User: The target is a Fis family transcriptional regulator from Burkholderiaceae: MSQNRKKRPTGNHGRRKPLGKTKLLPHTTSYVREQSLYWHLALAAFQTGKGNGDLLVKLVKALYLAWYLQQAGFGDAERELYLEAERILDAAAHGANKDIWSIATIDCPPIIRILDLHEQQLLSAPVFAVDEAESRVVRFGKSEKRSPW
The starting antibody Fv is: VH: EVQLVESGGGLVQPGGSLRLSCAASGFFYVFPWDNWVRQAPGKGLEWVGEITSSSFDYTTHYAESVKGRFTISRDDSKNSLYLQMNSLKTEDTAVYYCARQGYSIDSRGGGHWRIQPWGQGTTVTVSS VL: DIVMTQTPLSLSVTPGQPASISCKSSQSLVDIDGNTFLNWVLQKPGQSPQRLIYEASNLASGVPDRFSGSGSGTDFTLKISRVEAEDVGVYYCMQDFEIWTFGQGTKLEIK

Predicted structure:
């Protein structure tokens, strides 16, 4: 069964290496499950006020990577989910500037939904598509844009 | 206020080694990319290499002129960036700058903002 | 690697007169998302580099509005509407689309 492909941008102008055979396949199930566990534990740390900067940037990366993977045809969550999760992570980052490392339990469900979506994306997307989506996250981070959307 | 301060420059013989440090202070960065840039006497700016954040597994890239001889690393617990220089050549003589790219979150609104601080530089002289 | 070419490499300007510096890249600096990865950096005599302009046309904090940037794709221009004595130094265009690449620099002097 072919994957559902949305309109995809043609290439980026960054450096690209030739594809190896392993990049045509998804990451291994064990790698993806390990990453997913790490993200959920990071969120749990914020629920108990024990978050930190490293954990926050990983959650923010997961959010934006999930968006770009969806633009590449992996996943079909509503735009509003991404906006809500971003608002919550922005609030956490604002708290971090005041040395507050928490996310209220009532705010966790949108982030959990993104993390669950992202796990499914990584189980199905070939590594080259993940790498291309990561390049877009990098360029977003270098840009003046407030959000990818 | 964000500051970058380089240290570790000095005089070294060809074939020698030297380790530069860059101490960062200031705002929390979401996607910090740290860069080394050098400037030989009387010459323009030349990019040396970059290192990504922990979110991207600290992946590094290097200019061809230094690949295999220079290694960039960082220690986020010390908010520090390093440049290990091995097999130094006279053409490596330069002022070395660290520069950070990415955006910081601050309390002045709902924005992420982009800054690109540069350090003051540290001088490396490779000569016999 | 993306090659950045600046013209002129040296510029001598009477105070109060305009100045213009051109920068051309070997490939487009616009990504699929519409971001433009072109910066202008100034190094004043004896100082560290500092960014003047990001994303081709946006003034960095504290930069006077007599500076402006324009262009898209592969062709970019930095303009100073009225050159002042403190504007002397070397101006670099720099791309950060992938890694960083600098132009050769344009030395601005006062006549």
């Amino acid at each position: 069964m072919s994957q559902n492909r949305k309109k995809r941008p043609t290439g980026n102008h960054g450096r690209r290496k030739p594809l190896g055979k392993t990049k045509l396949l998804p990451h291994t199930t064990s790698y993806v499950r390990e990453q997913s566990l790490y993200w959920h534990l990071a969120l749990a740390a914020f629920q108990t006020g024990k978050g930190n900067g490293d954990l926050l940037v990983k959650l923010v990366k997961a959010l934006y990577l999930a968006w770009y993977l969806q633009q590449a045809g992996f996943g079909d969550a509503e735009r509003e989910l991404y906006l809500e999760a971003e608002r919550i992570l922005d609030a956490a980052a604002h708290g971090a500037n005041k040395d507050i490392w928490s996310i209220a339990t009532i705010d966790c469900p949108p982030i959990i939904r993104i993390l669950d979506l992202h796990e499914q994306q990584l189980l199905s997307a070939p590594v080259f598509a993940v790498d291309e989506a990561e390049s877009r996250v990098v360029r977003f981070g270098k840009s003046e844009k407030r959000s990818p959307w | 206020e964000v500051q970058l301060v380089e240290s570790g420059g000095g005089l070294v013989q060809p074939g020698g080694s030297l380790r530069l440090s860059c101490a960062a202070s200031g705002f929390f960065y979401v996607f910090p990319w740290d860069n080394w840039v050098r400037q030989a006497p009387g010459k323009g700016l030349e990019w040396v290499g970059e290192i990504t954040s922990s979110s991207f597994d600290y992946t590094t890239h290097y200019a061809e002129s230094v690949k295999g001889r220079f290694t960039i690393s960082r220690d986020d617990s010390k908010n520090s960036l390093y440049l290990q220089m091995n097999s130094l050549k006279t053409e490596d003589t330069a002022v070395y700058y660290c520069a950070r790219q990415g955006y910081s979150i601050d309390s002045r609104g709902g924005g992420h903002w982009r800054i690109q601080p540069w350090g003051q530089g540290t001088t490396v002289t490779v000569s016999s | 690697d993306i090659v950045m070419t600046q013209t002129p490499l040296s510029l001598s300007v009477t105070p109060g007169q305009p100045a213009s510096i051109s920068c051309k890249s070997s490939q487009s600096l616009v990504d699929i998302d519409g971001n433009t990865f072109l910066n202008w950096v100034l190094q004043k005599p004896g100082q560290s580099p500092q960014r003047l302009i990001y994303e081709a046309s946006n003034l960095a904090s504290g930069v006077p509005d007599r500076f402006s940037g324009s262009g898209s794709g592969t062709d970019f221009t930095l303009k100073i509407s009225r050159v002042e004595a403190e504007d002397v130094g070397v101006y670099y265009c720099m791309q950060d689309f992938e890694i960083w690449t600098f132009g050769q620099g344009t030395k601005l002097e006062i006549k």
Where does it sit?

Reply: Structures and outcomes here are all computed predictions, not measurements. Numbering is sequential along each chain, and residues without VH or VL are the target's.

VH F28, VH F31 and VH F56 cover a helical surface around V57, V60, Y64 and V138. The VH CDR3 reaches D90 and the S143–R146 loop, while VL acids pair with R136 and R139.

User: VH S54 hydrogen-bonds to D54, VL F37 lies against R139, K142 and S143, and VL E98 contacts R15 and K142. Do VH S54→E, VL F37→W and VL E98→W make this a weaker binder?

Reply: Yes, far weaker in the prediction, with no reliable pose. Glutamate may repel D54, or the tryptophans may crowd the site.

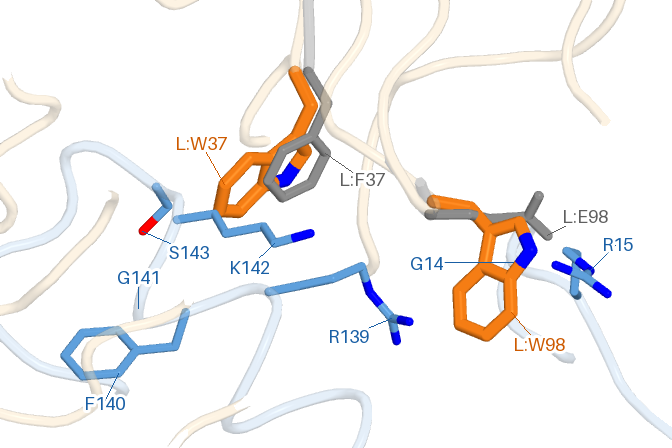
VL E98→W and VL F37→W overlaid on the earlier pose near R15, R139 and K142, with old side chains gray, new ones orange and target residues blue. Dashes in these pictures mark polar contacts in a single prediction; the description keeps to bonds found in a majority of the models.

User: VH S55 hydrogen-bonds to V57 and K61, VH R114 to the F140, S143 and K145 backbone, and VL I99 has no lasting contact. Is binding worse or better with VH S55→T, VH R114→S and VL I99→W?

Reply: Worse, the predictions suggest. Threonine keeps K61 and tryptophan finds R8, but serine only grazes the loop, so arginine's lost hydrogen bonds may matter.

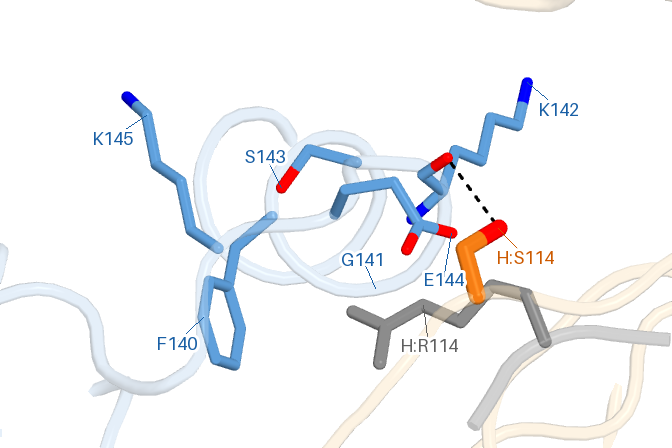
VH R114→S beside F140–K145.

User: VH F56 touches K61 and V138, VH I105 touches A93 and N97, and VH G110 has no regular partner. How would VH F56→L, VH I105→L and VH G110→E change engagement?

Reply: They weaken predicted engagement. The pose shifts, with VH L105 reaching V60, Y64, L89 and D90 while VH L56 loses K61. No single edit can be blamed.

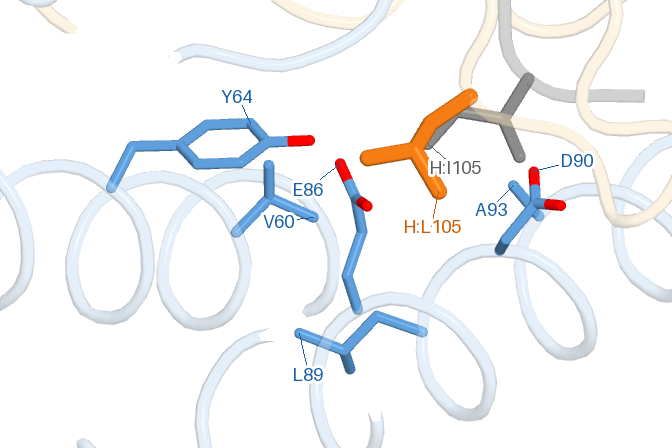
VH I105→L near V60, Y64 and L89, with the old binder overlaid on the new pose.

User: VL D31 forms a salt bridge with R139, while VH G110 and VL N58 lack stable contacts. Rate VH G110→D, VL D31→V and VL N58→K.

Reply: Very harmful to predicted binding. No dependable pose emerges, though valine's inability to pair with R139 is a plausible cause.

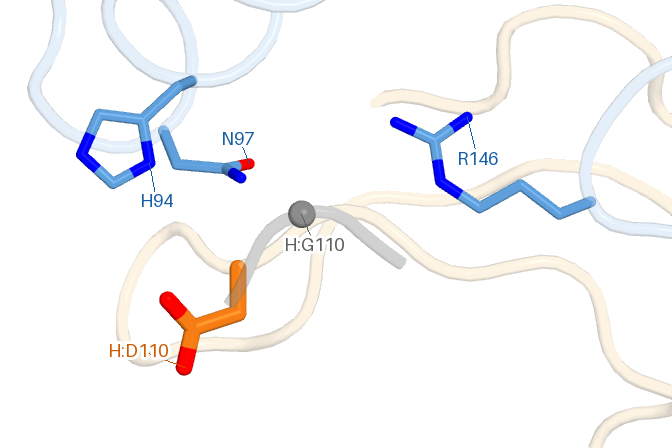
VH G110→D overlaid on the earlier pose near H94, N97 and R146.

User: VH G102 just brushes G141. Does VH G102→S make a weaker binder?

Reply: Yes, it is predicted to be far weaker. The pose is uncertain, but this spot may need glycine's small size or backbone freedom.

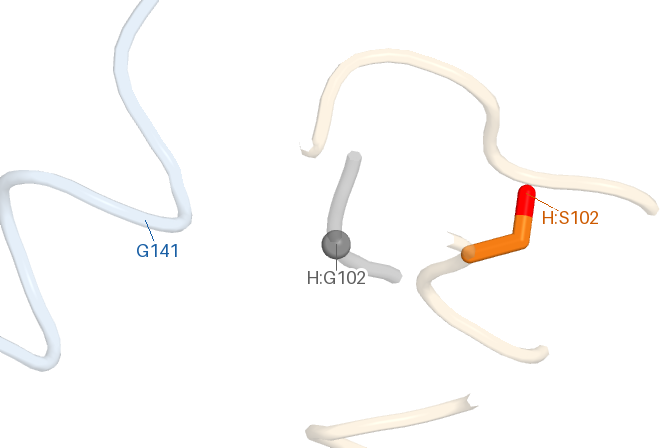
VH G102→S overlaid on the earlier pose beside G141.

User: VH I105 rests on A93, its backbone bonding to N97. Is binding worse or better with VH I105→L alone?

Reply: Better, as modelled, so this becomes the working design. Leucine contacts V60, L89, D90 and A93, and its backbone bonds to R146. Branching farther from the backbone probably fits this largely nonpolar patch, suggesting round three suffers from its other edits.

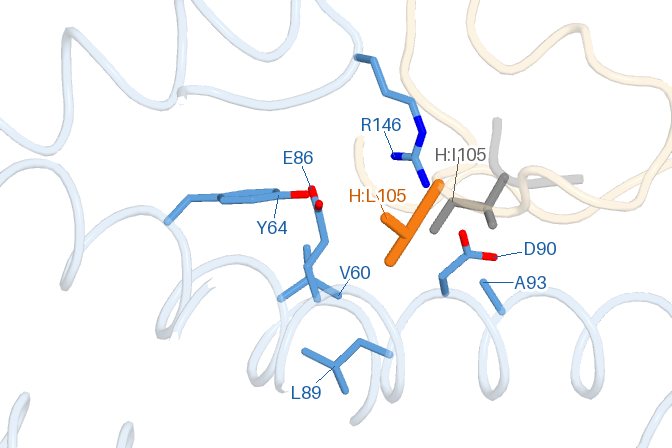
VH I105→L near V60, L89 and A93, with the old binder overlaid on the new pose.

User: VH W33 lies against V138 and K142. How would VH W33→M change engagement?

Reply: Predicted engagement stays about the same, and the edit is not kept. Methionine retains only K142, so this V138 contact seems dispensable.

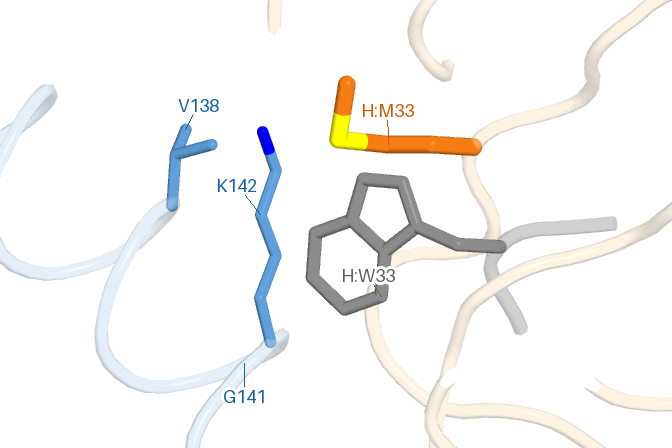
VH W33→M near V138 and K142.

User: VH Y29 skims V57, VL G34 skims K145, and VH R114 bonds to the F140, G141, S143 and K145 backbone. Rate VH Y29→M, VH R114→T and VL G34→W.

Reply: Harmful, by the predictions. In a shifted pose, tryptophan meets R8 and P9, methionine has no lasting contact, and threonine loses arginine's hydrogen bonds, a likely cost.

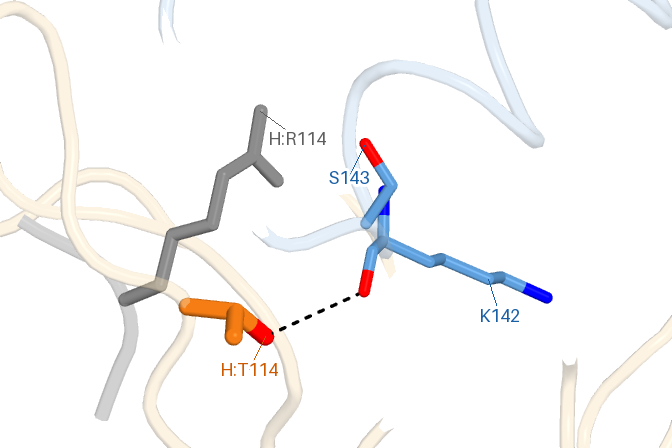
VH R114→T near K142 and S143, with the old binder overlaid on the new pose.

User: Does changing only that loop-gripping arginine, with VH R114→F, make a weaker binder?

Reply: Yes, predicted binding is weaker. The pose moves and phenylalanine rests on K142. Like serine and threonine, it apparently cannot replace a long donor reaching several backbone carbonyls.

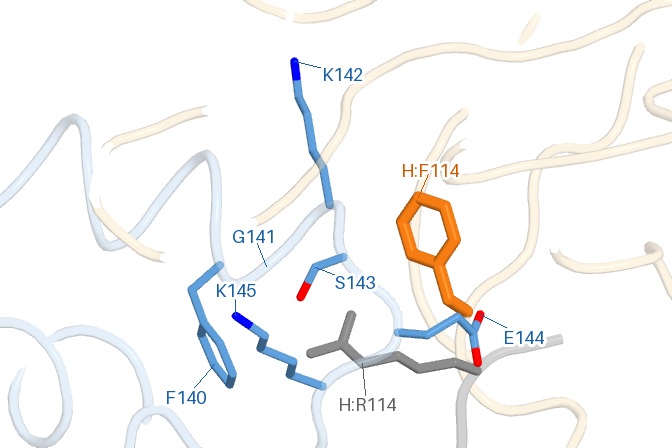
VH R114→F beside F140–K145.

User: VH Y103 contacts Y64, F140 and R146, VH D106 contacts A93, H94 and N97 close to D90, and VH G110 remains unengaged. Is binding worse or better with VH Y103→F, VH D106→P and VH G110→E?

Reply: Better in the prediction, and all three enter the working design. The pose shifts, placing phenylalanine on V57, V60 and G141, and proline on E86, D90 and R146. Glutamate finds no regular partner. Relieving repulsion from D90 may help, but no edit is isolated.

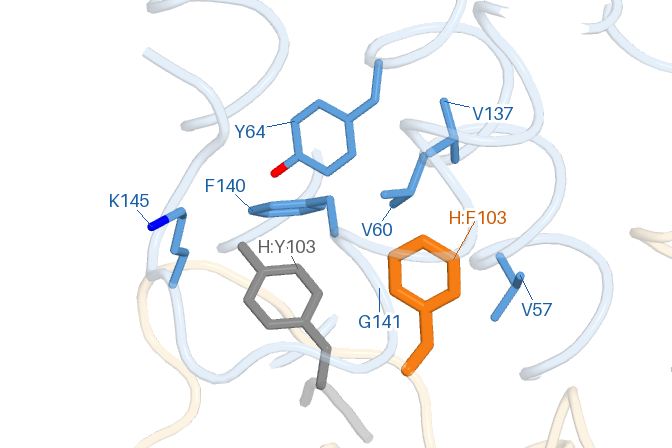
VH Y103→F among V57, V60, Y64 and G141.

User: VH F103 and VH P106 hold those contacts, and VH F56 touches K61 and V138. How would VH F56→L, VH F103→W and VH P106→Y change engagement?

Reply: They greatly weaken predicted engagement. Tryptophan keeps the same partners, but leucine loses V138 and tyrosine loses E86 and D90. Giving up proline's rigidity may also hurt.

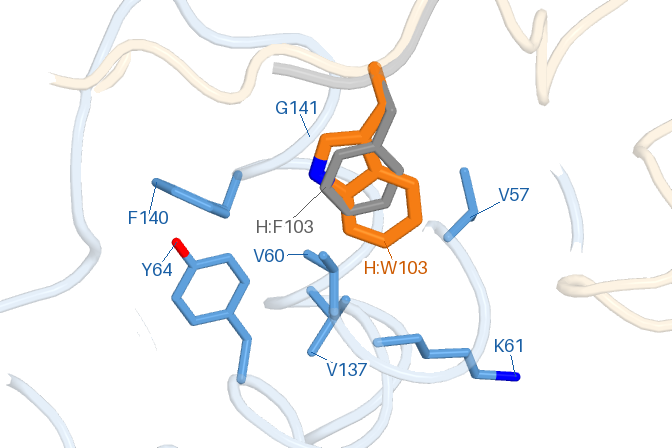
VH F103→W near V57, V60 and G141.

User: VH F56 still spans K61 and V138, VH S107 bonds to D90, and VL N35 touches S143 and K145. Rate VH F56→Q, VH S107→H and VL N35→Y.

Reply: Very harmful, as computed. The pose shifts and tyrosine adds R139 and F140, but glutamine loses K61 and histidine loses the D90 hydrogen bonds, which probably outweighs that gain.

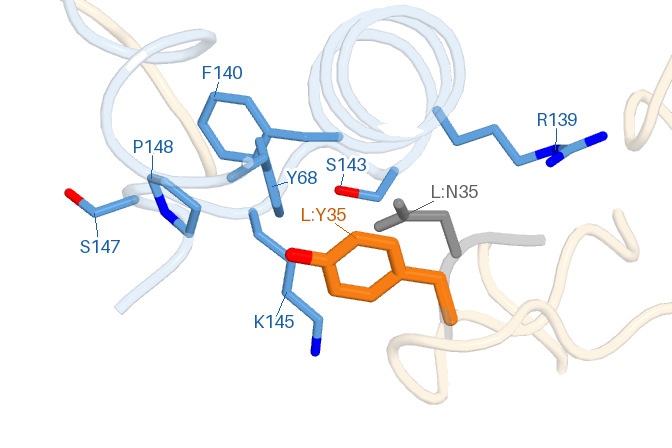
VL N35→Y near R139, F140, S143 and K145.

User: VH P32 grazes V57, while VH G109 and VH I115 have no persistent contacts. Do VH P32→S, VH G109→S and VH I115→L make a weaker binder?

Reply: No, a stronger one is predicted, and it becomes the working design. None of the new residues holds the target, so their contacts don't explain it. Altered loop shape might, as the shifted pose returns VH F28 to G53 and L56, and VH V30 to V60.

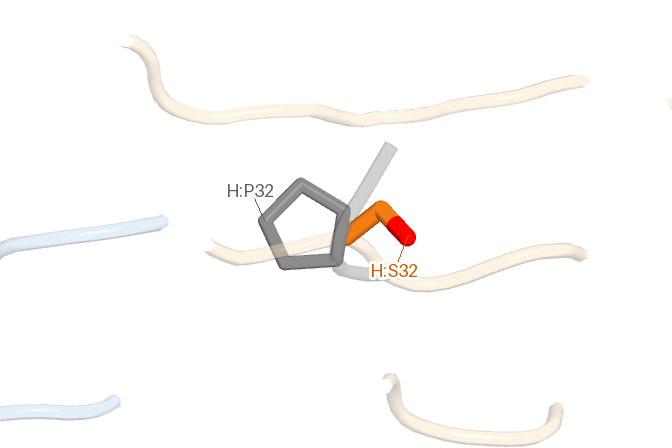
VH P32→S with the old binder overlaid on the new pose and no target residue close enough to draw.

User: VH L105 now touches V60 and D90. Is binding worse or better with the reversal VH L105→I?

Reply: Worse, as modelled. Isoleucine contacts D90 and A93 but misses V60, supporting the idea that leucine's reach matters.

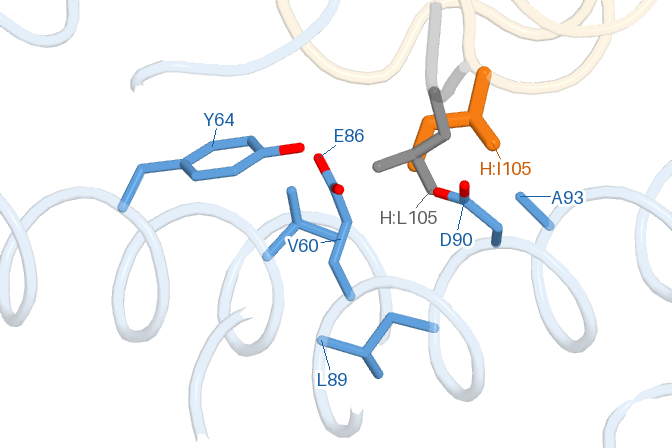
VH L105→I near V60, D90 and A93.

User: VL D33 forms a salt bridge with R136. How would VL D33→R change engagement?

Reply: It sharply weakens predicted engagement. Arginine bonds to the P148 backbone instead, and the bridge from VL D31 to R139 also disappears. This basic patch probably repels another positive charge.

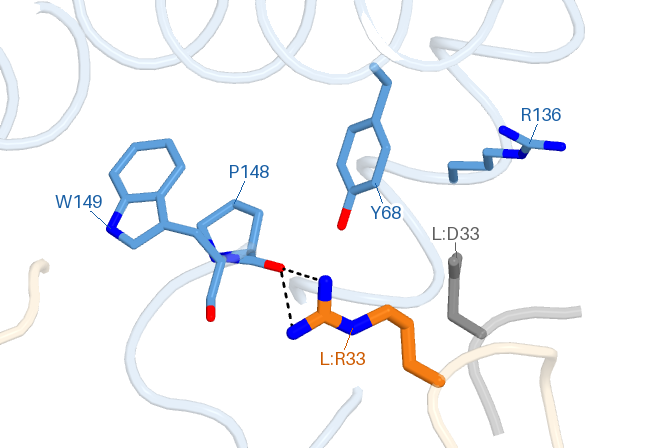
VL D33→R near R136 and P148.

User: VH F103 touches Y64, F140 and G141, VH P106 touches E86, and VH W113 lies along E144–R146. Rate VH F103→M, VH P106→F and VH W113→P.

Reply: Harmful to predicted binding. Methionine keeps the same partners, phenylalanine moves to H94 and N97, and the new proline leaves the target loop. Losing tryptophan's broad surface may contribute.

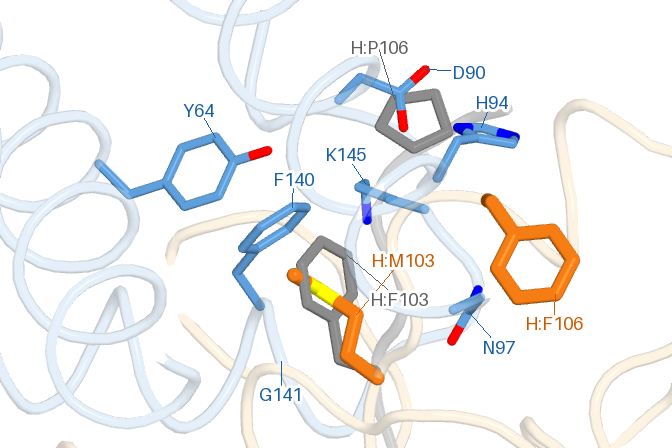
VH F103→M and VH P106→F near Y64, H94, N97 and F140.

User: Which design is best overall?

Reply: The working design from round thirteen, predicted to bind far better than the start. Its edits, all in VH, are P32→S, Y103→F, I105→L, D106→P, G109→S, G110→E and I115→L: VH: EVQLVESGGGLVQPGGSLRLSCAASGFFYVFSWDNWVRQAPGKGLEWVGEITSSSFDYTTHYAESVKGRFTISRDDSKNSLYLQMNSLKTEDTAVYYCARQGFSLPSRSEGHWRLQPWGQGTTVTVSS VL: DIVMTQTPLSLSVTPGQPASISCKSSQSLVDIDGNTFLNWVLQKPGQSPQRLIYEASNLASGVPDRFSGSGSGTDFTLKISRVEAEDVGVYYCMQDFEIWTFGQGTKLEIK

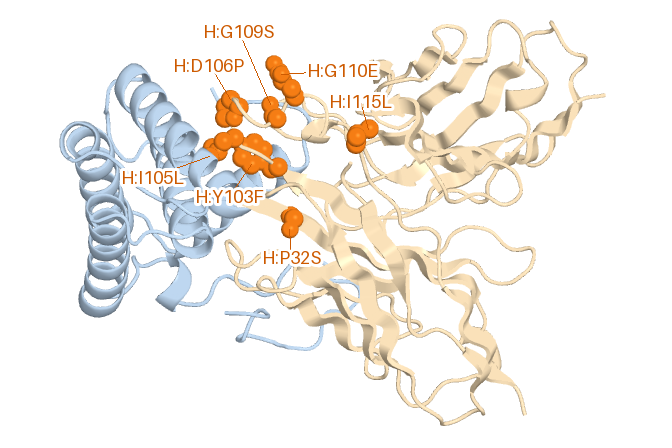
The final complex, with the target pale blue, the binder pale orange and side chains that differ from the start as orange spheres.

User: What does this target want from a binder?

Reply: The predictions favor nonpolar cover for its helices, from aromatic VH F28, VH F31, VH F56 and VH F103, and from leucine rather than isoleucine at VH 105. They favor acidic VL D31 and VL D33 facing R139 and R136, and glycine at VH 102.

Near D90, compact VH P106 and hydrogen-bonding VH S107 appear suitable, though that evidence comes from combined edits. The S143–R146 loop is held by VH R114's hydrogen bonds in earlier poses and by VH W113's broad ring in the final one.

The predictions argue against positive charge at VL 33, even a small side chain at VH 102, and replacing VH R114. Less certainly, they disfavor removing VH F56's ring or putting aromatics at VH 106.